Q: The target is an IclR helix-turn-helix domain-containing protein from Halovenus: MTDTRVQSGWELVAAEDEAAAVIAGLLAVEPEREYTRSELADAAGVPLKTLYLVDIFEELATLGMLDRVDDPGAESEVCYRINEESDVYQAAHQFDEVVNDNR

The starting antibody Fv, numbered sequentially along each chain, is: VH: QVQLVESGGGVVQPGRSLRLSCAASGFTFSKHVMHWVRQTPDRGLEWVAIISKKGYSQFYADSVKGRFTISRDNYKNTLYLQMNSLRAEDTAVYFCARFEKPSADTYFIDYWGQGTLVTVSS VL: DIQMTQSPSTLSASVGDRVTITCRASQSVDDYLAWYQQKPGKAPKLLIYKASTLHTGVPSRFSGSGSGTEFTLTISGLQPDDFVTYYCLQDQPPFTFGQGTKVEIK

Folding the sequences together gives this model.
């Protein structure tokens, strides 16, 4: 039984403390390389000790902002490539620019 | 206030399965990482599994990996443990437990349920 | 895996005594160490987290210290309700508990 509540895309950011920092970090790094989850977390200032519990990377992959790299090797962690062409990336980038320009 | 209530324990034969449930109330369940921990008189407390807030990530103790599955239903505020291929050594009281993280570098398990007994014997 | 070794396994004391329980880690856990109290038939109760921070509502007679590999729980002025079992927990996966210390009345 699904509620008729209006859902906001801002729940993506509100649901997890790390979300805003991760998104900001993705906008700040070079998008044309592959990154491990740890590299992205480090760039975002997200603690590595609890990284294994952070959901935002998989949320963003489901939304198309990140592309999963499926062959990390036997001992490599999950890798991602940033998708600058995605609507979510472009919207986040524009939001960040507008806010910074007006403060 | 915060309540965690486990259910589904019982007596089963080796090789069989059980599914444990943990009903959560008094807090926003979907904002907390959750654990299963078990206890025996002679081995003490043993961590079993952990699941992220949305359930994308799960991590297991080596002793249960491949046999147990942790899951959650954030709409029903319920945590689950599916236990397959049960062994005598899985006999324990099973607790669900809430993970609290008030800051980036501070975290701990702060609330535990009362536990449910699982007995695996022939 | 990080192994946690508690000592002593059993401790005999009287009401009013000061007691110390030690927990040693097989490798550094920095200050990610918690202490729990467990009464018979009950769930564990958090006393101390981050090695030395008292959890809300815990009496000040409980204190924790240490970092790295060696940690202590000190109870100053034991009360009748304190004659129960205590566990340490290192807060990094795979999470590992000490084997427990039972505090018994002398």
């Amino acid at each position: 039984m699904t509620d008729t509540r209006v859902q906001s895309g801002w729940e993506l950011v509100a649901a997890e403390d790390e979300a805003a920092a991760v998104i900001a970090g993705l906008l700040a790094v070079e998008p044309e390389r592959e990154y491990t989850r740890s590299e992205l977390a480090d760039a975002a200032g997200v603690p590595l000790k609890t990284l294994y519990l952070v959901d935002i990377f998989e949320e963003l992959a489901t939304l198309g902002m990140l592309d999963r790299v499926d062959d990390p090797g036997a001992e490599s962690e999950v890798c991602y490539r940033i998708n600058e062409e995605s609507d979510v990336y472009q919207a986040a980038h524009q939001f960040d620019e507008v806010v910074n320009d007006n403060r | 206030q915060v309540q965690l209530v486990e259910s589904g324990g019982g007596v089963v034969q080796p090789g069989r399965s059980l599914r444990l449930s943990c009903a959560a109330s008094g807090f926003t369940f979907s904002k907390h990482v959750m654990h299963w921990v078990r206890q025996t008189p002679d081995r003490g407390l043993e961590w079993v599994a952990i699941i992220s807030k949305k359930g994308y990530s799960q991590f297991y103790a080596d002793s249960v990996k491949g046999r147990f599955t942790i899951s959650r239903d954030n709409y029903k505020n319920t945590l689950y443990l599916q236990m397959n291929s049960l062994r005598a050594e899985d006999t324990a009281v099973y607790f669900c437990a809430r993970f609290e993280k008030p800051s980036a570098d501070t975290y701990f398990i702060d609330y535990w349920g009362q536990g449910t007994l699982v007995t695996v014997s022939s | 895996d990080i192994q946690m070794t508690q000592s002593p396994s059993t401790l005999s004391a009287s009401v009013g005594d000061r007691v110390t329980i030690t927990c040693r880690a097989s490798q550094s856990v920095d200050d990610y160490l918690a202490w729990y109290q467990q009464k018979p038939g009950k769930a564990p109760k958090l006393l101390i987290y981050k090695a030395s921070t008292l959890h809300t509502g815990v009496p000040s007679r409980f204190s924790g210290s240490g970092s790295g590999t060696e940690f202590t729980l000190t109870i100053s002025g034991l009360q009748p309700d304190d004659f129960v079992t205590y566990y340490c927990l290192q807060d990094q996966p795979p999470f590992t508990f000490g084997q427990g210390t039972k505090v018994e009345i002398k």

A: Every structure and outcome here comes from computational prediction, not from measurement.

Q: I need a binder at least as good as the starting design, our reference. Is light-chain V29I predicted to clear that bar?

A: Yes, it roughly matches it. Neither valine nor the slightly larger isoleucine makes steady contact with the target from this CDR-L1 position. The reference stays.

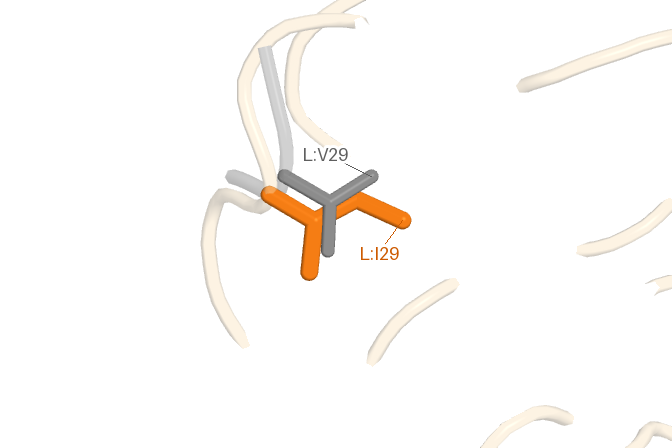
Light-chain V29I, with no target residue near enough to draw; close-ups show old side chains in gray, new ones in orange and target residues in blue. In every panel, a dashed line is a polar contact in that particular model; only those that persist from model to model count as bonds in the text.

Q: Do heavy-chain I50G, S52N and Y56H together tighten or loosen the modelled complex?

A: They loosen it greatly, leaving no reliable pose. In the reference's CDR-H2, I50 rests against target Y52 and L53, S52 touches L53 and hydrogen-bonds to D55, and Y56 lies against D55, E58 and E59. No single replacement can be blamed, and none is kept.

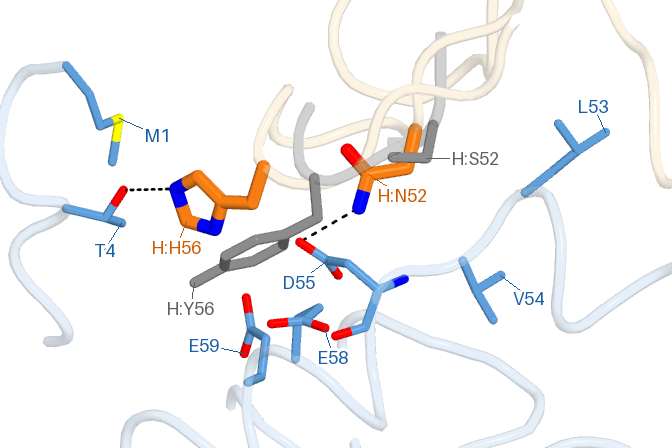
Heavy-chain Y56H and S52N, with target L53, V54, D55, E58 and E59.

Q: Does heavy-chain S52R alone push predicted affinity up or down?

A: Far down, with no dependable pose. Arginine might seem a natural partner for target D55, but the serine that hydrogen-bonds there probably occupies a space too small for it.

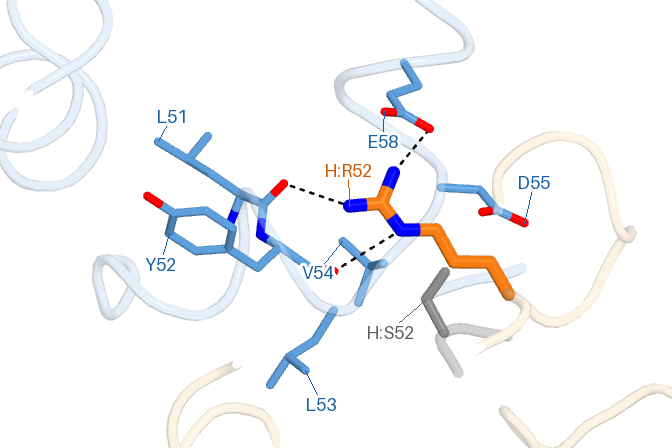
Heavy-chain S52R, with target Y52, L53, D55 and E58.

Q: Is heavy-chain S57R predicted to be a poorer binder than the reference?

A: No, a better one, and it becomes the reference. Serine at this CDR-H2 position only hydrogen-bonds to the backbone of target Y52. Arginine keeps that bond, lies against R37, Y52 and E58, and forms a salt bridge with E58, apparently outweighing the like charge of R37. Elsewhere, heavy-chain K53 gains a salt bridge to target E16 and heavy-chain F59 meets L53, while some other packing is lost.

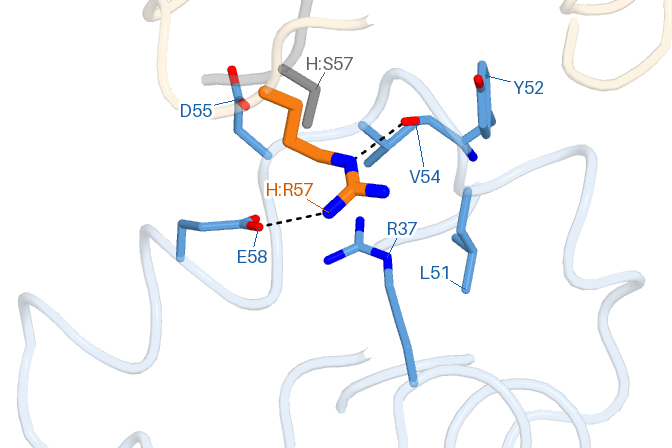
Heavy-chain S57R, with target R37, Y52 and E58.

Q: In which direction does heavy-chain R57K push predicted binding?

A: Downward, so arginine stays. Lysine hydrogen-bonds to the backbone of target L51, Y52 and V54, but loses the E58 salt bridge and the packing against R37 and Y52, while remaining near R37's charge. Positive charge alone seems insufficient.

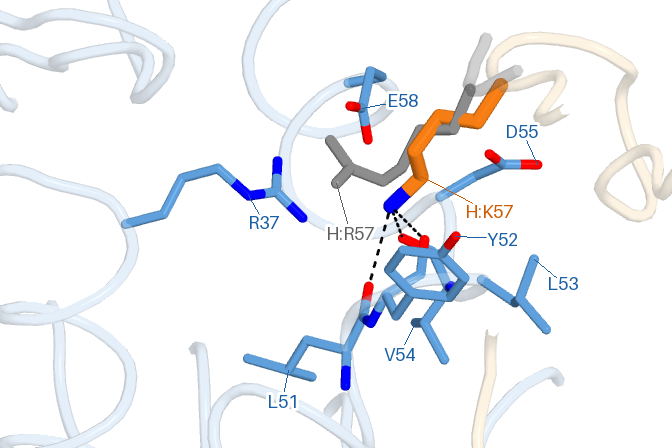
Heavy-chain R57K, with target R37, L51, Y52, V54 and E58.

Q: Is the variant with heavy-chain V33L, S52K and R57K expected to at least match the reference?

A: No, it falls far short, and its pose is uncertain. It enlarges V33, the CDR-H1 contact with target L53, removes the serine bonded to D55, and repeats the unfavorable lysine at 57. Their shares cannot be separated.

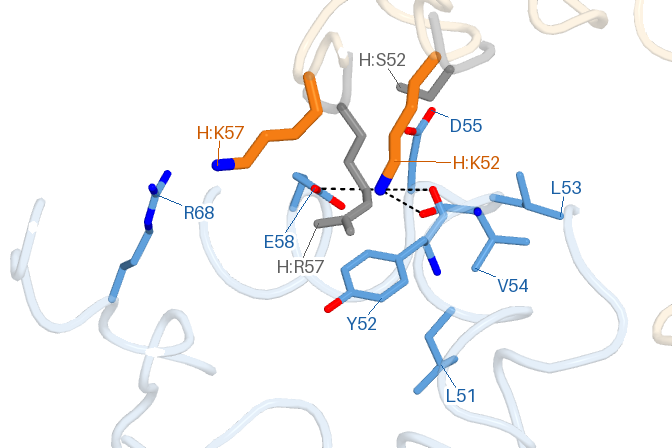
Heavy-chain S52K and R57K, with target Y52, D55 and E58.

Q: Does heavy-chain V33W tighten or loosen the modelled complex?

A: It loosens it. Tryptophan reaches target V54 as well as L53, but heavy-chain I50 loses L53, K54 loses its backbone bond to D55, and R57 stops packing against Y52. Despite gains elsewhere, the large ring seems to disturb its neighbors.

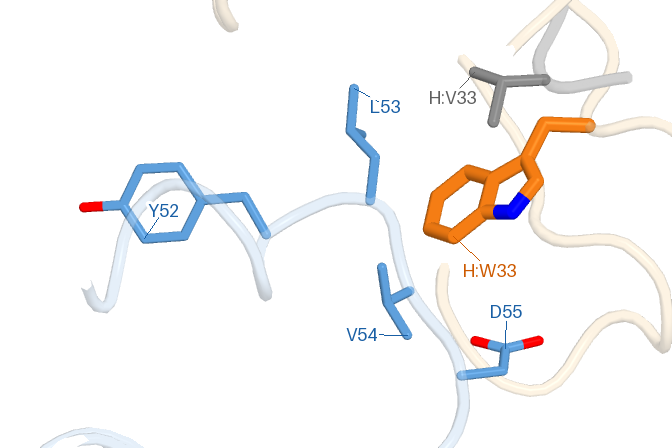
Heavy-chain V33W, with target L53 and V54.

Q: What is your view of heavy-chain S52K, Y56N and F99Y together: predicted affinity up or down?

A: Sharply down, with no trustworthy pose. In the reference, S52 bonds to target D55, Y56 covers D55 and E58 and bonds to T62, and F99 in CDR-H3 touches L53. Crowding at 52 is a plausible cause, but is not isolated here.

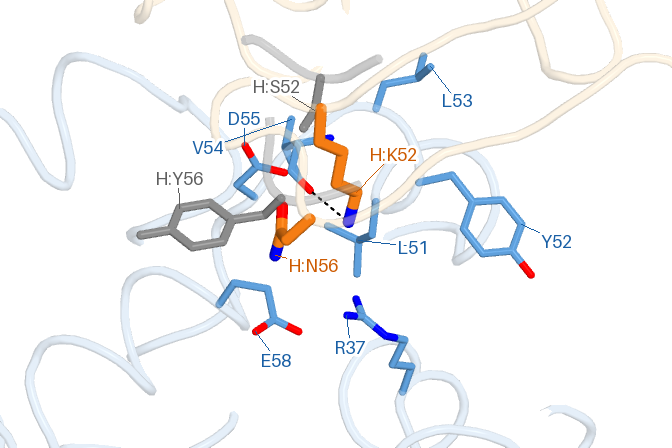
Heavy-chain S52K and Y56N, with target L53, D55 and E58.

Q: Is heavy-chain R57P a poorer binder in the prediction?

A: Yes, much poorer, and no convincing pose emerges. Proline cannot pair with target E58 or donate a hydrogen bond to the Y52 backbone, and its ring may distort CDR-H2.

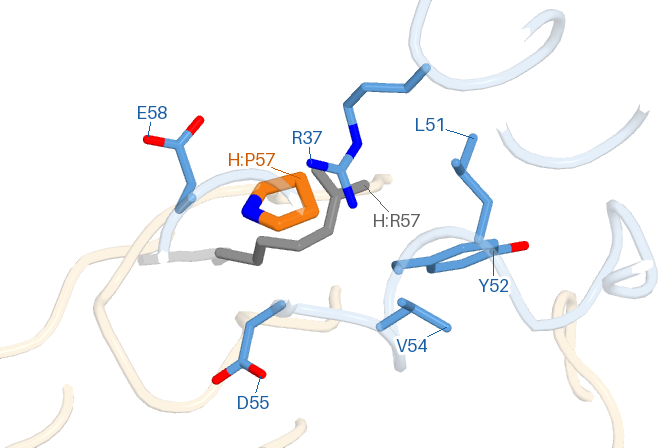
Heavy-chain R57P, with target R37, Y52 and E58.

Q: Which way do heavy-chain R57N and S103G with light-chain P93I move predicted binding?

A: It stays about level, and the reference stands. Asparagine gives up the salt bridge to target E58, but touches Y52, bonds to D55 and the V54 backbone, and brings no charge near R37. Light-chain 93, in CDR-L3, shifts from target Y52 to L53, which heavy-chain F59 loses. Position 103 in CDR-H3 only grazes D17 either way. Gains and losses may cancel, so the salt bridge appears dispensable in this combination.

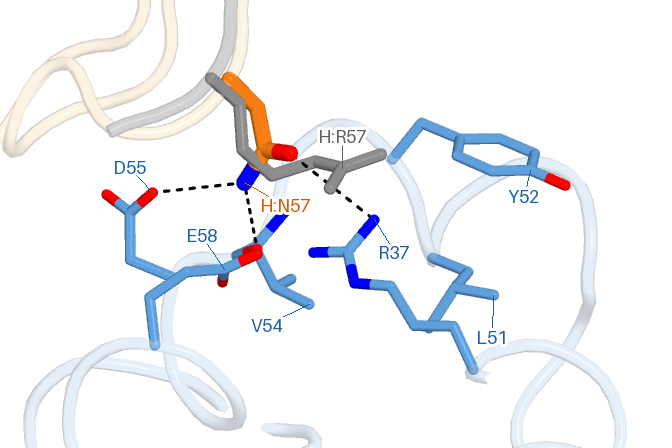
Heavy-chain R57N, with target R37, Y52, V54, D55 and E58.

Q: Does heavy-chain S103G with light-chain D91T and Q92Y meet the reference's predicted standard?

A: Yes, and surpasses it, so all three enter the reference. In CDR-L3, Y92 trades glutamine's hydrogen bond to target K49 for packing, and an aromatic ring can suit lysine's long hydrocarbon stem. Position 91 has no steady contact before or after, and 103 still just brushes D17. The tyrosine is the visible change, but cannot be credited alone.

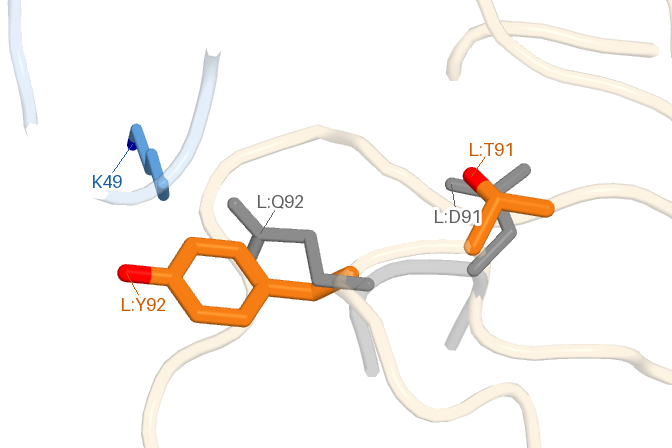
Light-chain Q92Y and D91T, with target K49.

Q: Does heavy-chain Y56K make the computed complex tighter or looser?

A: Looser. Lysine still lies against target D55, E58 and E59, still bonds to T62, and adds a backbone bond to D55, so the contacts do not explain the drop. Perhaps a rigid ring covers this helix better than a flexible chain.

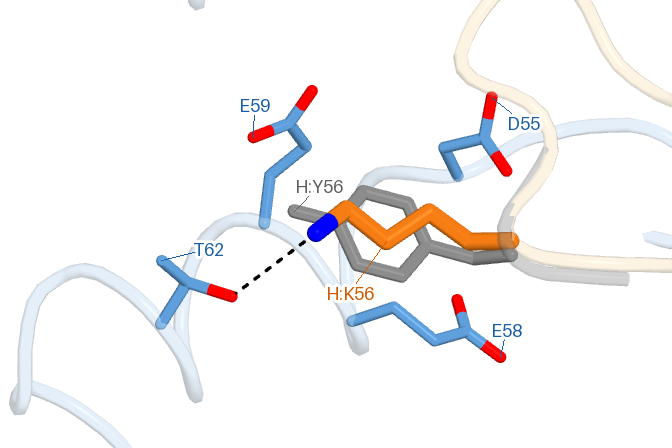
Heavy-chain Y56K, with target D55, E58, E59 and T62.

Q: Would you expect heavy-chain S52I to raise or lower affinity?

A: The prediction is far lower. Isoleucine presses against target L53 and D55 but cannot make serine's hydrogen bond. Heavy-chain I50, K53 and R57 also lose packing against L53, E16 and R37 respectively, suggesting that the extra bulk displaces the loop.

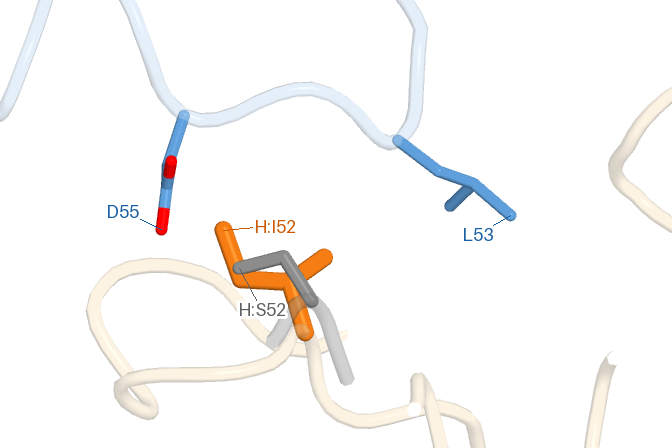
Heavy-chain S52I, with target L53 and D55.

Q: Is heavy-chain A104K predicted to bind more poorly than the reference?

A: No, about equally. This CDR-H3 alanine hardly reaches target D17, in a loop. Lysine rests against it without forming a salt bridge, and the added contact seems to bring little. Alanine stays.

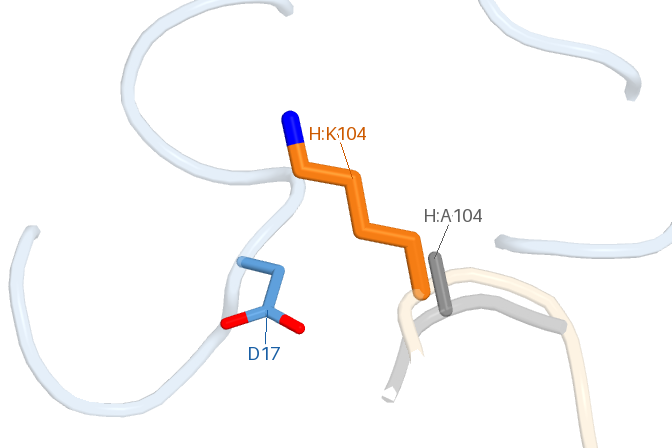
Heavy-chain A104K, with target D17.

Q: Where do heavy-chain V33A and R57E with light-chain P93R send predicted binding?

A: Steeply downward. Glutamate forms a salt bridge with target R37 but loses arginine's hold on Y52 and E58. Alanine no longer reaches L53, and light-chain R93 lacks proline's contact with Y52. The new charge pair seems unable to offset these combined losses.

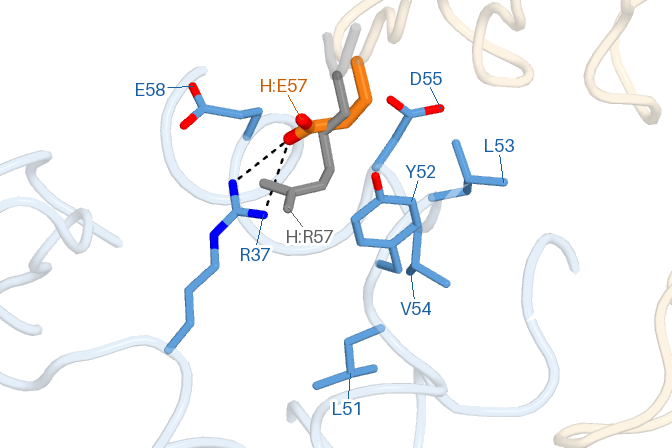
Heavy-chain R57E, with target R37, Y52, L53 and E58.

Q: Do heavy-chain Y56R and A104L with light-chain P94Q clear the reference's bar in the model?

A: No, they miss it widely. R56 gains a salt bridge to target E59 and a backbone bond to D55 but loses the T62 bond, and heavy-chain R57 loses packing against Y52. L104 meets D17 and E18, while light-chain 94 remains marginal to Y52. Losing the ring at 56 may contribute, though the cause is not isolated.

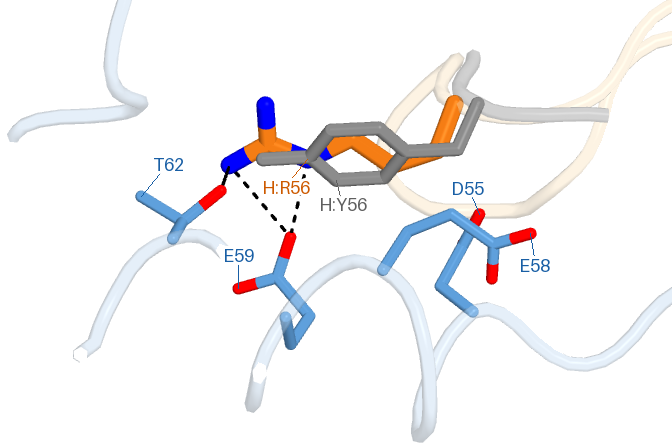
Heavy-chain Y56R, with target D55, E58, E59 and T62.

Q: Does heavy-chain Y56D tighten or loosen the predicted complex?

A: It loosens it severely, with no credible pose. Aspartate removes the ring and would put negative charge beside target D55, E58 and E59, which probably repel it.

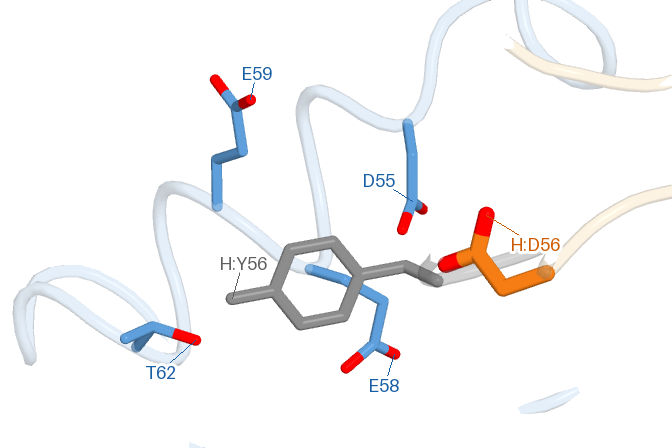
Heavy-chain Y56D, with target D55, E58, E59 and T62.

Q: Do heavy-chain S52R and R57K with light-chain Y32W push computed affinity up or down?

A: Far down. R52 forms salt bridges with target D55 and E58, near R37's like charge, but K57 has no steady contact. Heavy-chain I50 and K54 lose packing, and Y56 loses its T62 bond. W32, in CDR-L1, adds target T50 to tyrosine's K49 contact. Attractive new contacts apparently come at their neighbors' expense, though the replacements' individual effects are unresolved.

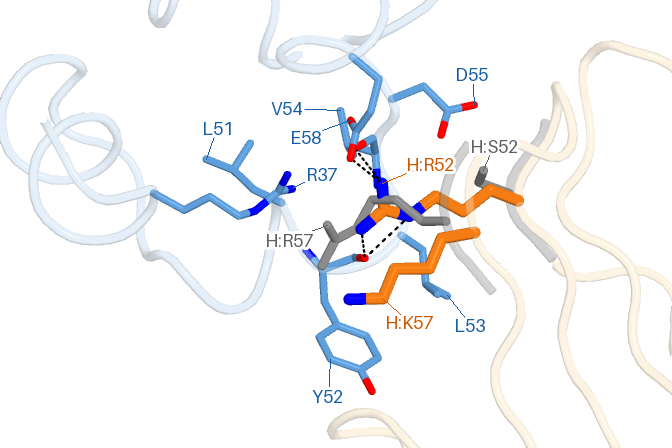
Heavy-chain S52R and R57K, with target R37, Y52, D55 and E58.

Q: Which design is best overall?

A: The one with heavy-chain S57R and S103G and light-chain D91T and Q92Y. It is predicted to bind far better than the start, with moderate confidence in its interface.

Its sequence is: VH: QVQLVESGGGVVQPGRSLRLSCAASGFTFSKHVMHWVRQTPDRGLEWVAIISKKGYRQFYADSVKGRFTISRDNYKNTLYLQMNSLRAEDTAVYFCARFEKPGADTYFIDYWGQGTLVTVSS VL: DIQMTQSPSTLSASVGDRVTITCRASQSVDDYLAWYQQKPGKAPKLLIYKASTLHTGVPSRFSGSGSGTEFTLTISGLQPDDFVTYYCLQTYPPFTFGQGTKVEIK

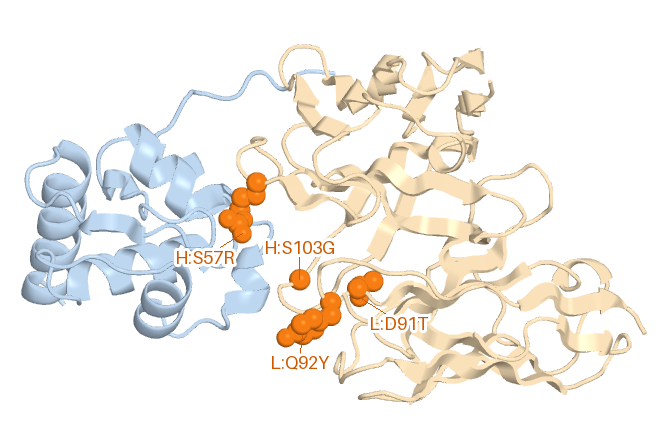
The whole final complex, target in pale blue and binder in pale orange, with side chains that differ from the start as orange spheres.

Q: What does this target want from a binder?

A: The predictions favor a close-fitting CDR-H2 against target Y52 through T62: a small serine at heavy-chain 52 bonding to D55, tyrosine at 56 along the acidic helix, and arginine at 57 reaching Y52 and E58. Asparagine at 57 holds level only as part of a combination.

In the best model, target L53 is surrounded by hydrophobic heavy-chain V33, I50 and F59 and light-chain F95, while light-chain P93 meets Y52. Heavy-chain K53 and K101 pair with target E16 and E18, and light-chain D30, Y32 and Y92 hold K49 through charge and aromatic packing.

The predictions disfavor larger residues at heavy-chain 52, tryptophan at 33, charged replacements at 56, and lysine or proline in place of R57. Opposite charge alone is a poor guide on this acidic surface, where fit appears to matter more.